Q: The target is a bacterial DUF4920 domain-containing protein, with this sequence: MIKKSKWSNGLFNKVMVVLLILLTSTSCSSEGEKFGAPIDAKKGSAVTLNQIFINPAGYEGKNVIVESQAGQVCQTSGCWVMLTDGMNQLFVQFYSFTVRPPKGSTLRVQGVLKLQNKVPFLAGEGLEILR

The starting nanobody, numbered sequentially along its chain, is: EVQLVESGGGLVQPGGSLRLSCAASGGPFSYGTMGWFRQAPGKEREFVAAIELLDGTTAYADSVKGRFTISADNSKNTAYLQMNSLKPEDTAVYYCAKKFFDSPPDWGQGTLVTVSS

Backbone model:
């Protein structure tokens, strides 16, 4: 649901402060690289994209670890990536780091699953490029 | 980042109409929210209208309800603001914005709308 307050100056200021940290990444990321917080299997549960998309509401607010392939990738700032398993696509938003994984690379991403207007996306906390 | 290009601004008489367009590129169009904001001289930027791109849900500022309509055409990666029954107080630079969920919005350069006799 869109609310007038979501577009307030307060929201913009909060997120603008986070943006100052984004400039450390180089243009190419390589196999084995890790970004953000280390993946912690004690903090979150491993789930597939298929499991999420069968029942997105069942994962809302939960910390999850998703292993899947990079689809479309933010080519400018590296603030987001689409995860894909060929049938499902999950938007992953990054807040404290940036990354531009090669399209088609296998990723492991940990974060909190959120819904906006019933659409799932992942608030990414950490990412590892596996292959 | 998403690039946003506004068009359609201009000079119009009170009671007239304009349609603003905002073409988006550089990311998946159908995700997130697009909106219009405006800034009149000497005032803070204010919210005008927004649309959730997946389901078409809209929101409007009270000052424009019933007069302005936001819409989007996903096949053209474009959002529109139809502005009817324009008043001098609608005079402002109109900015298009797009955000993905919780991320900061990307902004266009703005297009000037002047409502004057």
């Amino acid at each position: 649901m869109i609310k007038k307050s979501k577009w307030s100056n307060g929201l913009f200021n909060k997120v603008m402060v986070v943006l100052l940290i984004l400039l450390t990444s180089t243009s190419c990321s390589s196999e084995g690289e890790k970004f953000g917080a280390p993946i912690d299997a004690k903090k979150g549960s491993a789930v597939t994209l298929n499991q999420i998309f069968i029942n997105p509401a069942g994962y809302e607010g939960k910390n999850v670890i998703v292993e899947s392939q990079a689809g479309q990738v933010c080519q400018t700032s590296g603030c987001w990536v689409m995860l894909t398993d060929g049938m499902n696509q999950l938007f992953v938003q990054f807040y404290s780091f940036t990354v531009r994984p090669p399209k088609g690379s296998t990723l492991r991403v940990q974060g909190v699953l959120k819904l906006q207007n019933k659409v799932p996306f992942l608030a990414g906390e950490g990412l590892e490029i596996l292959r | 980042e998403v690039q946003l290009v506004e068009s359609g601004g201009g000079l119009v008489q009170p009671g007239g109409s304009l349609r603003l367009s905002c073409a988006a590129s550089g990311g998946p169009f159908s995700y997130g929210t697009m909106g219009w904001f405006r800034q009149a001289p000497g005032k803070e930027r204010e919210f005008v209208a927004a649309i959730e791109l997946l389901d078409g849900t809209t929101a409007y500022a009270d000052s424009v309800k019933g007069r302005f309509t936001i819409s989007a055409d996903n096949s053209k990666n474009t959002a529109y603001l139809q502005m009817n029954s324009l008043k001098p107080e609608d005079t402002a630079v109109y900015y298009c914005a797009k955000k993905f969920f919780d991320s900061p919005p990307d902004w266009g350069q703005g297009t000037l709308v002047t409502v004057s006799s």

All structures and binding effects discussed here come from computed predictions, not from measurements.

What happens in the first trial, with G27→Y in the binder's CDR1?

A: It scores below the starting design, which remains the parent sequence. G27 only grazes the target's Q72 and W80, and the tyrosine variant cannot be placed reliably on the target. The loop may need glycine's flexibility, or there may be no room for a ring.

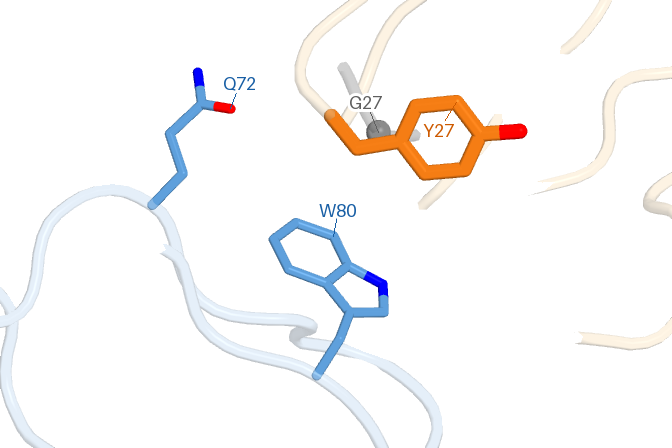
G27→Y beside the target's Q72 and W80, with the old side chain in gray, the new one in orange and target residues in blue, as in all the close-ups. Each close-up shows one of several predicted models, with close polar atoms joined by dashes; only those that persist from model to model count as bonds in the text.

Q: How does the binder fare with E52→V in CDR2 and D102→T in CDR3 together?

A: The pair scores below the parent sequence and is dropped. Binder E52 hydrogen-bonds to the target's N117, while binder D102 forms a salt bridge with target K114 and lies against Y95 and F121. The variant's pose is uncertain. Losing either carboxylate could be costly, but this trial cannot separate them.

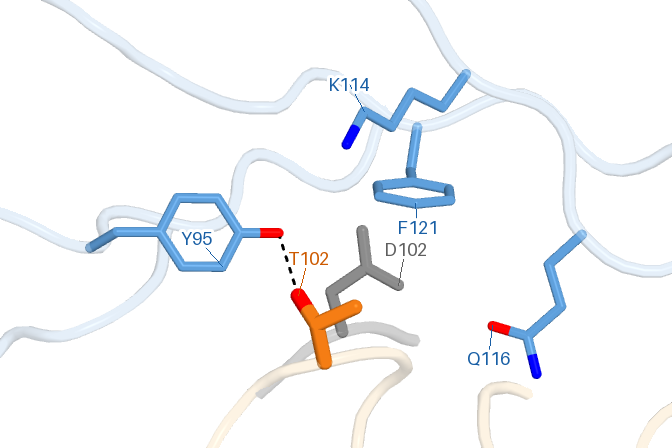
D102→T with the target's Y95, K114, Q116 and F121.

Q: And I51→V, in CDR2?

A: That scores about level with the parent sequence, which stays. Binder I51 has only a glancing contact with the target's I2, so trimming a methyl group plausibly matters little. With no dependable pose for the variant, the contacts say nothing further.

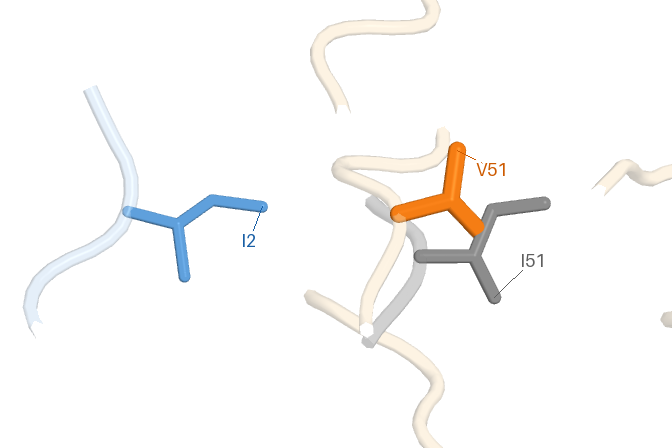
I51→V near the target's I2.

Q: What does S103→L do in CDR3?

A: It scores above the parent sequence and takes its place. The binder's serine hydrogen-bonds to the target's Q93. Leucine gives up that bond but nestles against target C79, W80, F91 and Q93. Covering this largely nonpolar patch seems to be worth more than the hydrogen bond, even though binder Y31 also loses touch with target F91.

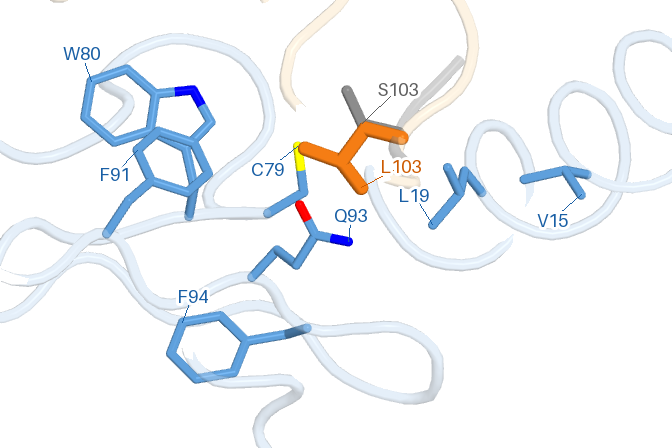
S103→L with the target's C79, W80, F91 and Q93 among the residues drawn.

Q: With L103 in place, what about Y31→F in CDR1?

A: There is no clear change, so the binder keeps Y31. Both rings rest on the target's M82. They differ only by a hydroxyl, which apparently contributes little in this setting.

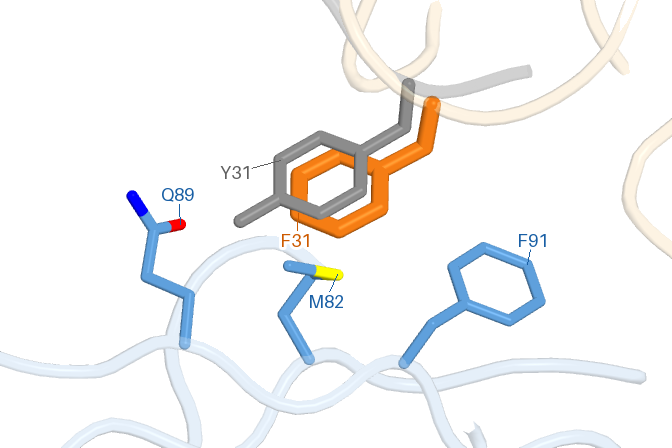
Y31→F beside the target's M82, Q89 and F91.

Q: How does P28→W, in the same loop, turn out?

A: The variant scores far below the parent sequence and is discarded. Binder P28 sits against the target's Q72, W80, M82 and F91, all on strands. Proline is compact and restrains the backbone, whereas tryptophan is much bulkier and leaves the loop freer. Either difference might spoil the fit, though the new pose is too uncertain to show which.

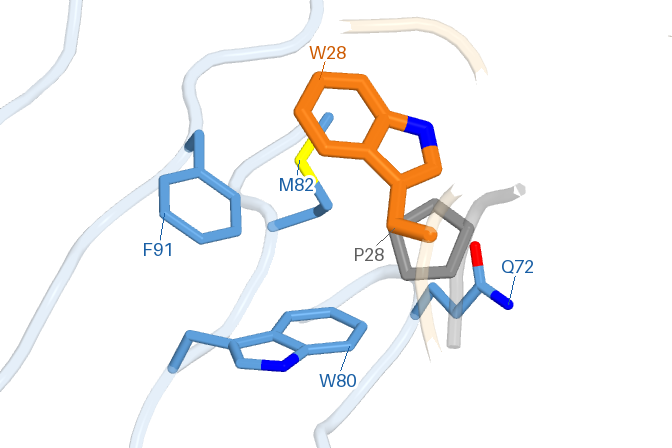
P28→W with the target's Q72, W80, M82 and F91.

Q: What comes of F100→R in CDR3?

A: Arginine scores far below the parent sequence, so F100 stays. The binder's phenylalanine leans on the target's aromatic W80 and F91, and no trustworthy pose emerges once it is replaced. Arginine can stack on rings, but bringing its charge into this nonpolar patch probably costs more than stacking would return.

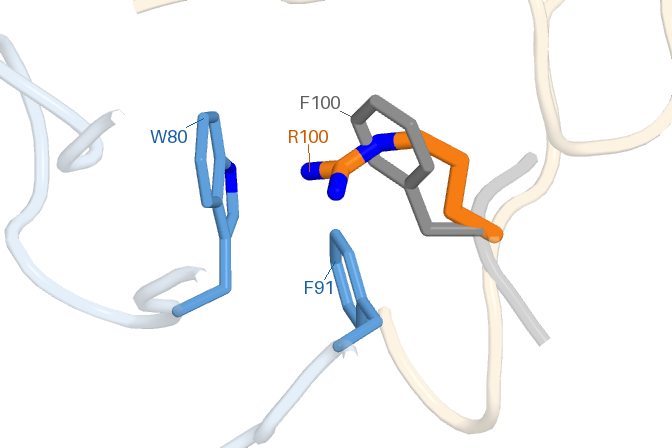
F100→R near the target's W80 and F91, with the variant overlaid on the earlier design's pose.

Q: And F100→V at that position?

A: This one comes out roughly even with the parent sequence and is not adopted. Valine keeps the contact with target F91 but loses W80. The binder also shifts, and its Y31 gains a hydrogen bond to the backbone of target Q89 and a contact with V119. Those gains may offset the loss. Taken with arginine, this suggests that position 100 tolerates a smaller side chain more readily than a positive charge.

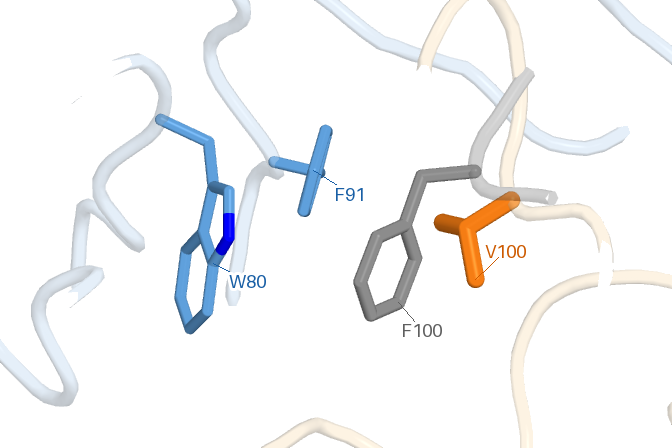
F100→V beside the target's W80 and F91.

Q: What is the effect of P104→V, further along CDR3?

A: It lands below the parent sequence, and proline is retained. Binder P104 just brushes the target's V15, and the variant has no reliable placement, so contacts do not explain the drop. Proline may help shape the loop that presents binder residues 100 to 103.

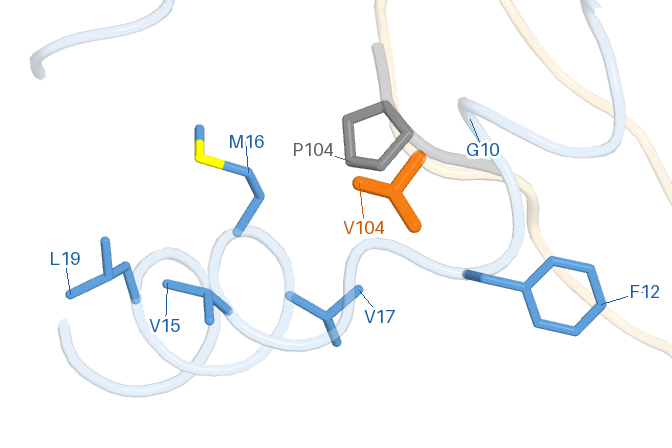
P104→V with the target's V15 and nearby residues, including F12 and L19.

Q: Suppose T33→Y in CDR1 is combined with F101→T in CDR3?

A: Together they score below the parent sequence, and neither is kept. Binder T33 touches the target's I2 and W7, while binder F101 lies among target F91, Q116, V119 and F121. The new pose is unresolved. A small, polar threonine would cover much less of that surface than a ring, but the added bulk at 33 could also be responsible.

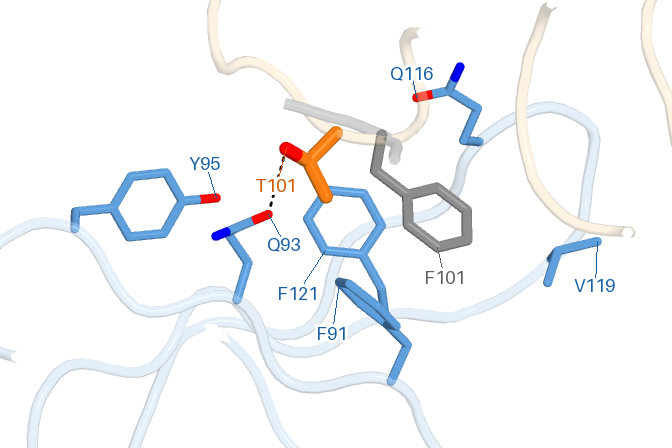
F101→T with target residues including F91, Q116, V119 and F121.

Q: What about D102→L on its own?

A: Leucine scores far below the parent sequence and is set aside. Binder D102 pairs with the target's K114, hydrogen-bonds to Y95, and touches Y95 and F121. A leucine side chain is of similar size but can make neither polar interaction. Although the variant cannot be positioned with confidence, the result suggests that this site wants a partner for the lysine and the tyrosine hydroxyl.

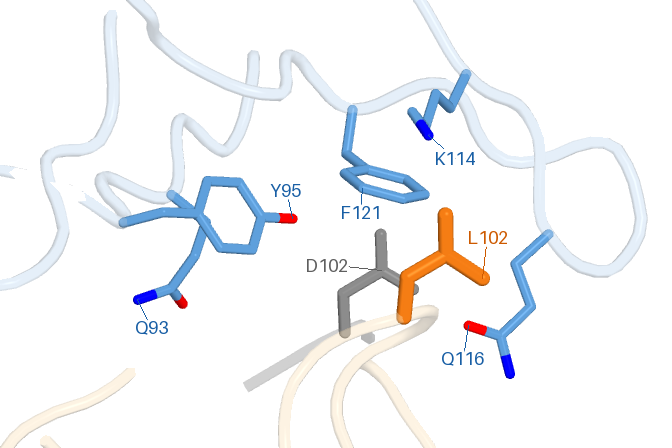
D102→L with the target's Q93, Y95, K114, Q116 and F121.

Q: How do P28→I in CDR1 and L103→S in CDR3 work out together?

A: The combination scores far below the parent sequence, which carries on unchanged. Binder P28 and L103 both contact the target's W80 and F91, so that patch is disturbed from two sides, and the resulting pose is doubtful. Restoring serine undoes a replacement that helped by itself, which probably explains part of the fall. Isoleucine's share is unknown.

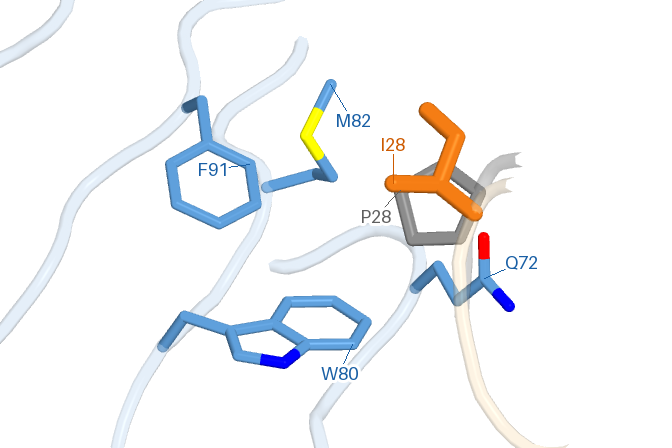
P28→I near the target's Q72, W80, M82 and F91, with the variant overlaid on the earlier design's pose.

Q: What does F101→M give?

A: It falls far below the parent sequence, so the binder keeps F101. No dependable pose shows whether methionine reaches the ring's partners, target F91, Q116, V119 and F121. Methionine is hydrophobic too, so nonpolar character alone appears insufficient. The site may favor a flat, rigid ring over a flexible chain.

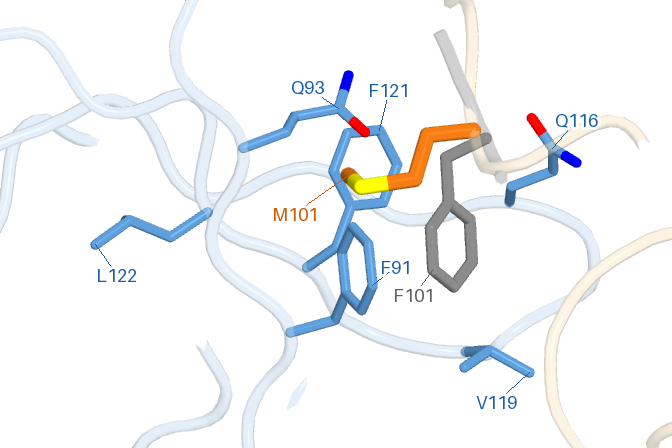
F101→M near target residues including F91, Q116, V119 and F121, with the variant overlaid on the earlier design's pose.

Q: And G35→S, at the end of CDR1?

A: The outcome is about the same as for the parent sequence, and glycine stays. Binder G35 scarcely reaches the target's W7, and serine makes no consistent contact with the target. The pose moves, but this position appears to contribute little directly.

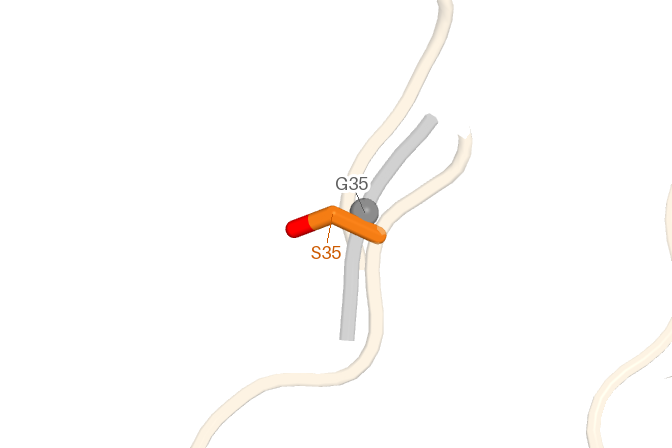
G35→S, with no target residue close enough to be drawn.

Q: What follows from L53→G in CDR2 along with F100→Y in CDR3?

A: The pair scores above the parent sequence, and both replacements are carried forward. Binder position 53 has no persistent target contact as either leucine or glycine. At 100, tyrosine still meets the target's F91 but no longer W80. These contacts do not account for the gain. Glycine might relax CDR2, or the hydroxyl might suit a partly exposed position, but neither replacement can be credited alone.

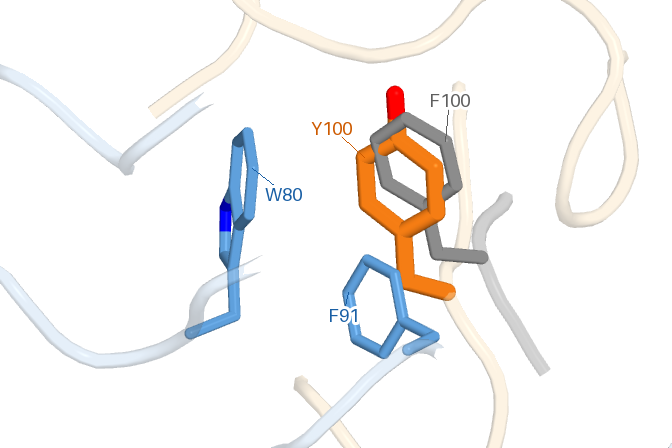
F100→Y beside the target's W80 and F91.

Q: On that background, what about T33→I in CDR1 with A97→S at the base of CDR3?

A: They score on a par with the parent sequence and are not taken up. Binder T33 touches the target's W7 and binder A97 its F12, and neither new residue holds a stable contact. Meanwhile, binder D102 picks up a hydrogen bond to target Q93. Either that compensates, or these contacts near the target's N-terminus count for little.

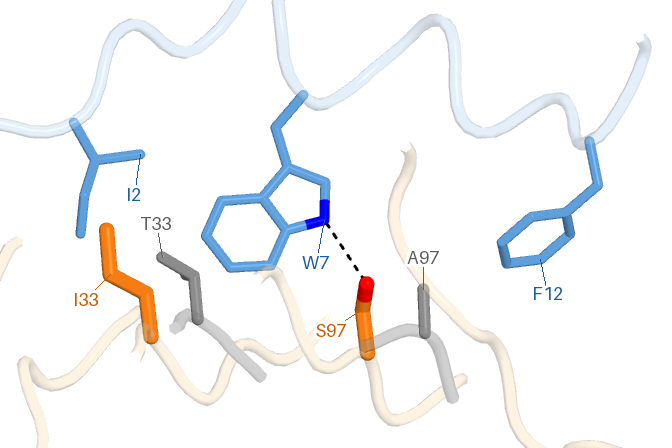
T33→I and A97→S with the target's I2, W7 and F12.

Q: How does Y31→L in CDR1 compare?

A: Leucine scores above the parent sequence and is adopted. In the parent, binder Y31 rests on the target's M82 and hydrogen-bonds to the backbone of Q89. Leucine forfeits that bond, keeps M82 and adds F91. Since phenylalanine made no clear difference in an earlier parent, the benefit probably comes from a branched shape fitting these nonpolar residues better, rather than just from removing the hydroxyl.

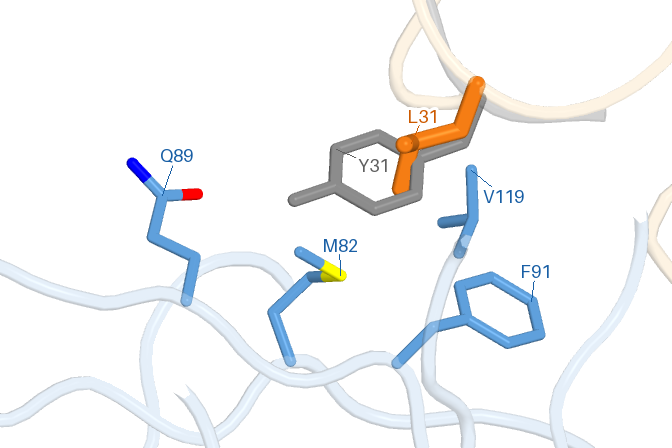
Y31→L with the target's M82, Q89, F91 and V119.

Q: And what does D102→E do in CDR3?

A: Glutamate scores above the parent sequence and becomes part of it. Like aspartate, it forms the salt bridge with target K114, hydrogen-bonds to Y95 and touches F121. It trades close packing against Y95 for packing against K114, and its backbone now hydrogen-bonds to target Q93. The pose shifts, separating binder T33 and F37 from target W7, and binder A59 from target I2. The extra methylene may let the loop settle better while preserving the charge that leucine lacked.

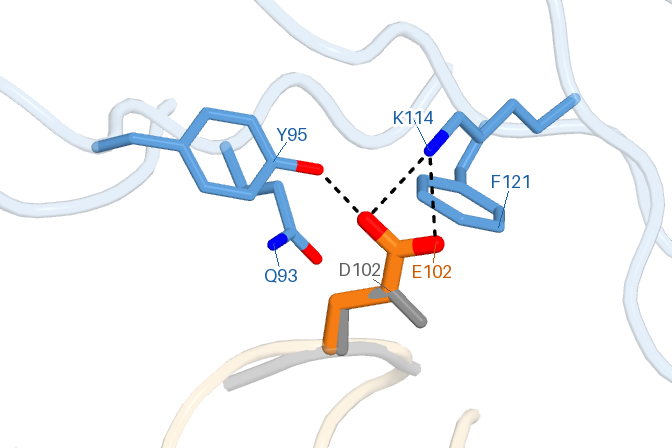
D102→E with the target's Q93, Y95, K114 and F121.

Q: Which design is best overall?

A: The one carrying Y31→L, L53→G, F100→Y, D102→E and S103→L. It scores far above the starting design, although its predicted interface is only moderately confident. Its sequence is: EVQLVESGGGLVQPGGSLRLSCAASGGPFSLGTMGWFRQAPGKEREFVAAIEGLDGTTAYADSVKGRFTISADNSKNTAYLQMNSLKPEDTAVYYCAKKYFELPPDWGQGTLVTVSS

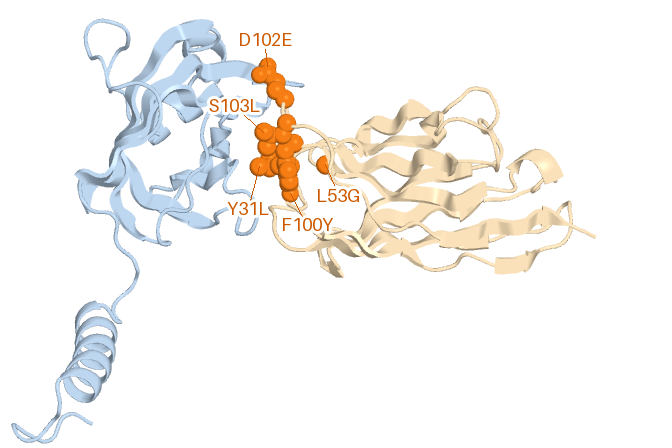
The whole final complex, with the target in pale blue, the binder in pale orange and side chains that differ from the start as orange spheres.

Q: What does this target want from a binder?

A: The predictions favor nonpolar coverage of the target's strands around W80, M82 and F91, with an acidic side chain alongside for K114. The binder's CDR3 carries most of this. It does best with phenylalanine at 101 against target F91, Q116, V119 and F121, glutamate at 102 reaching K114 and Y95, and leucine at 103 covering C79, W80, F91 and Q93. Binder position 100 is more forgiving: phenylalanine, valine and tyrosine all keep contact with target F91, though tyrosine's gain comes only in company with G53.

In CDR1, the predictions favor a compact proline at 28 against target W80 and F91, and leucine at 31 against M82 and F91. At the margins, binder L54 meets target V119 and binder E1 hydrogen-bonds to target T76 and S77, but neither position is varied here. Contacts with the target's I2 and W7 appear dispensable.

The changes to avoid in the binder, all predicted to weaken binding, are large rings at 27 or 28, arginine at 100, methionine for the ring at 101, a nonpolar residue for the acid at 102, and valine for the proline at 104.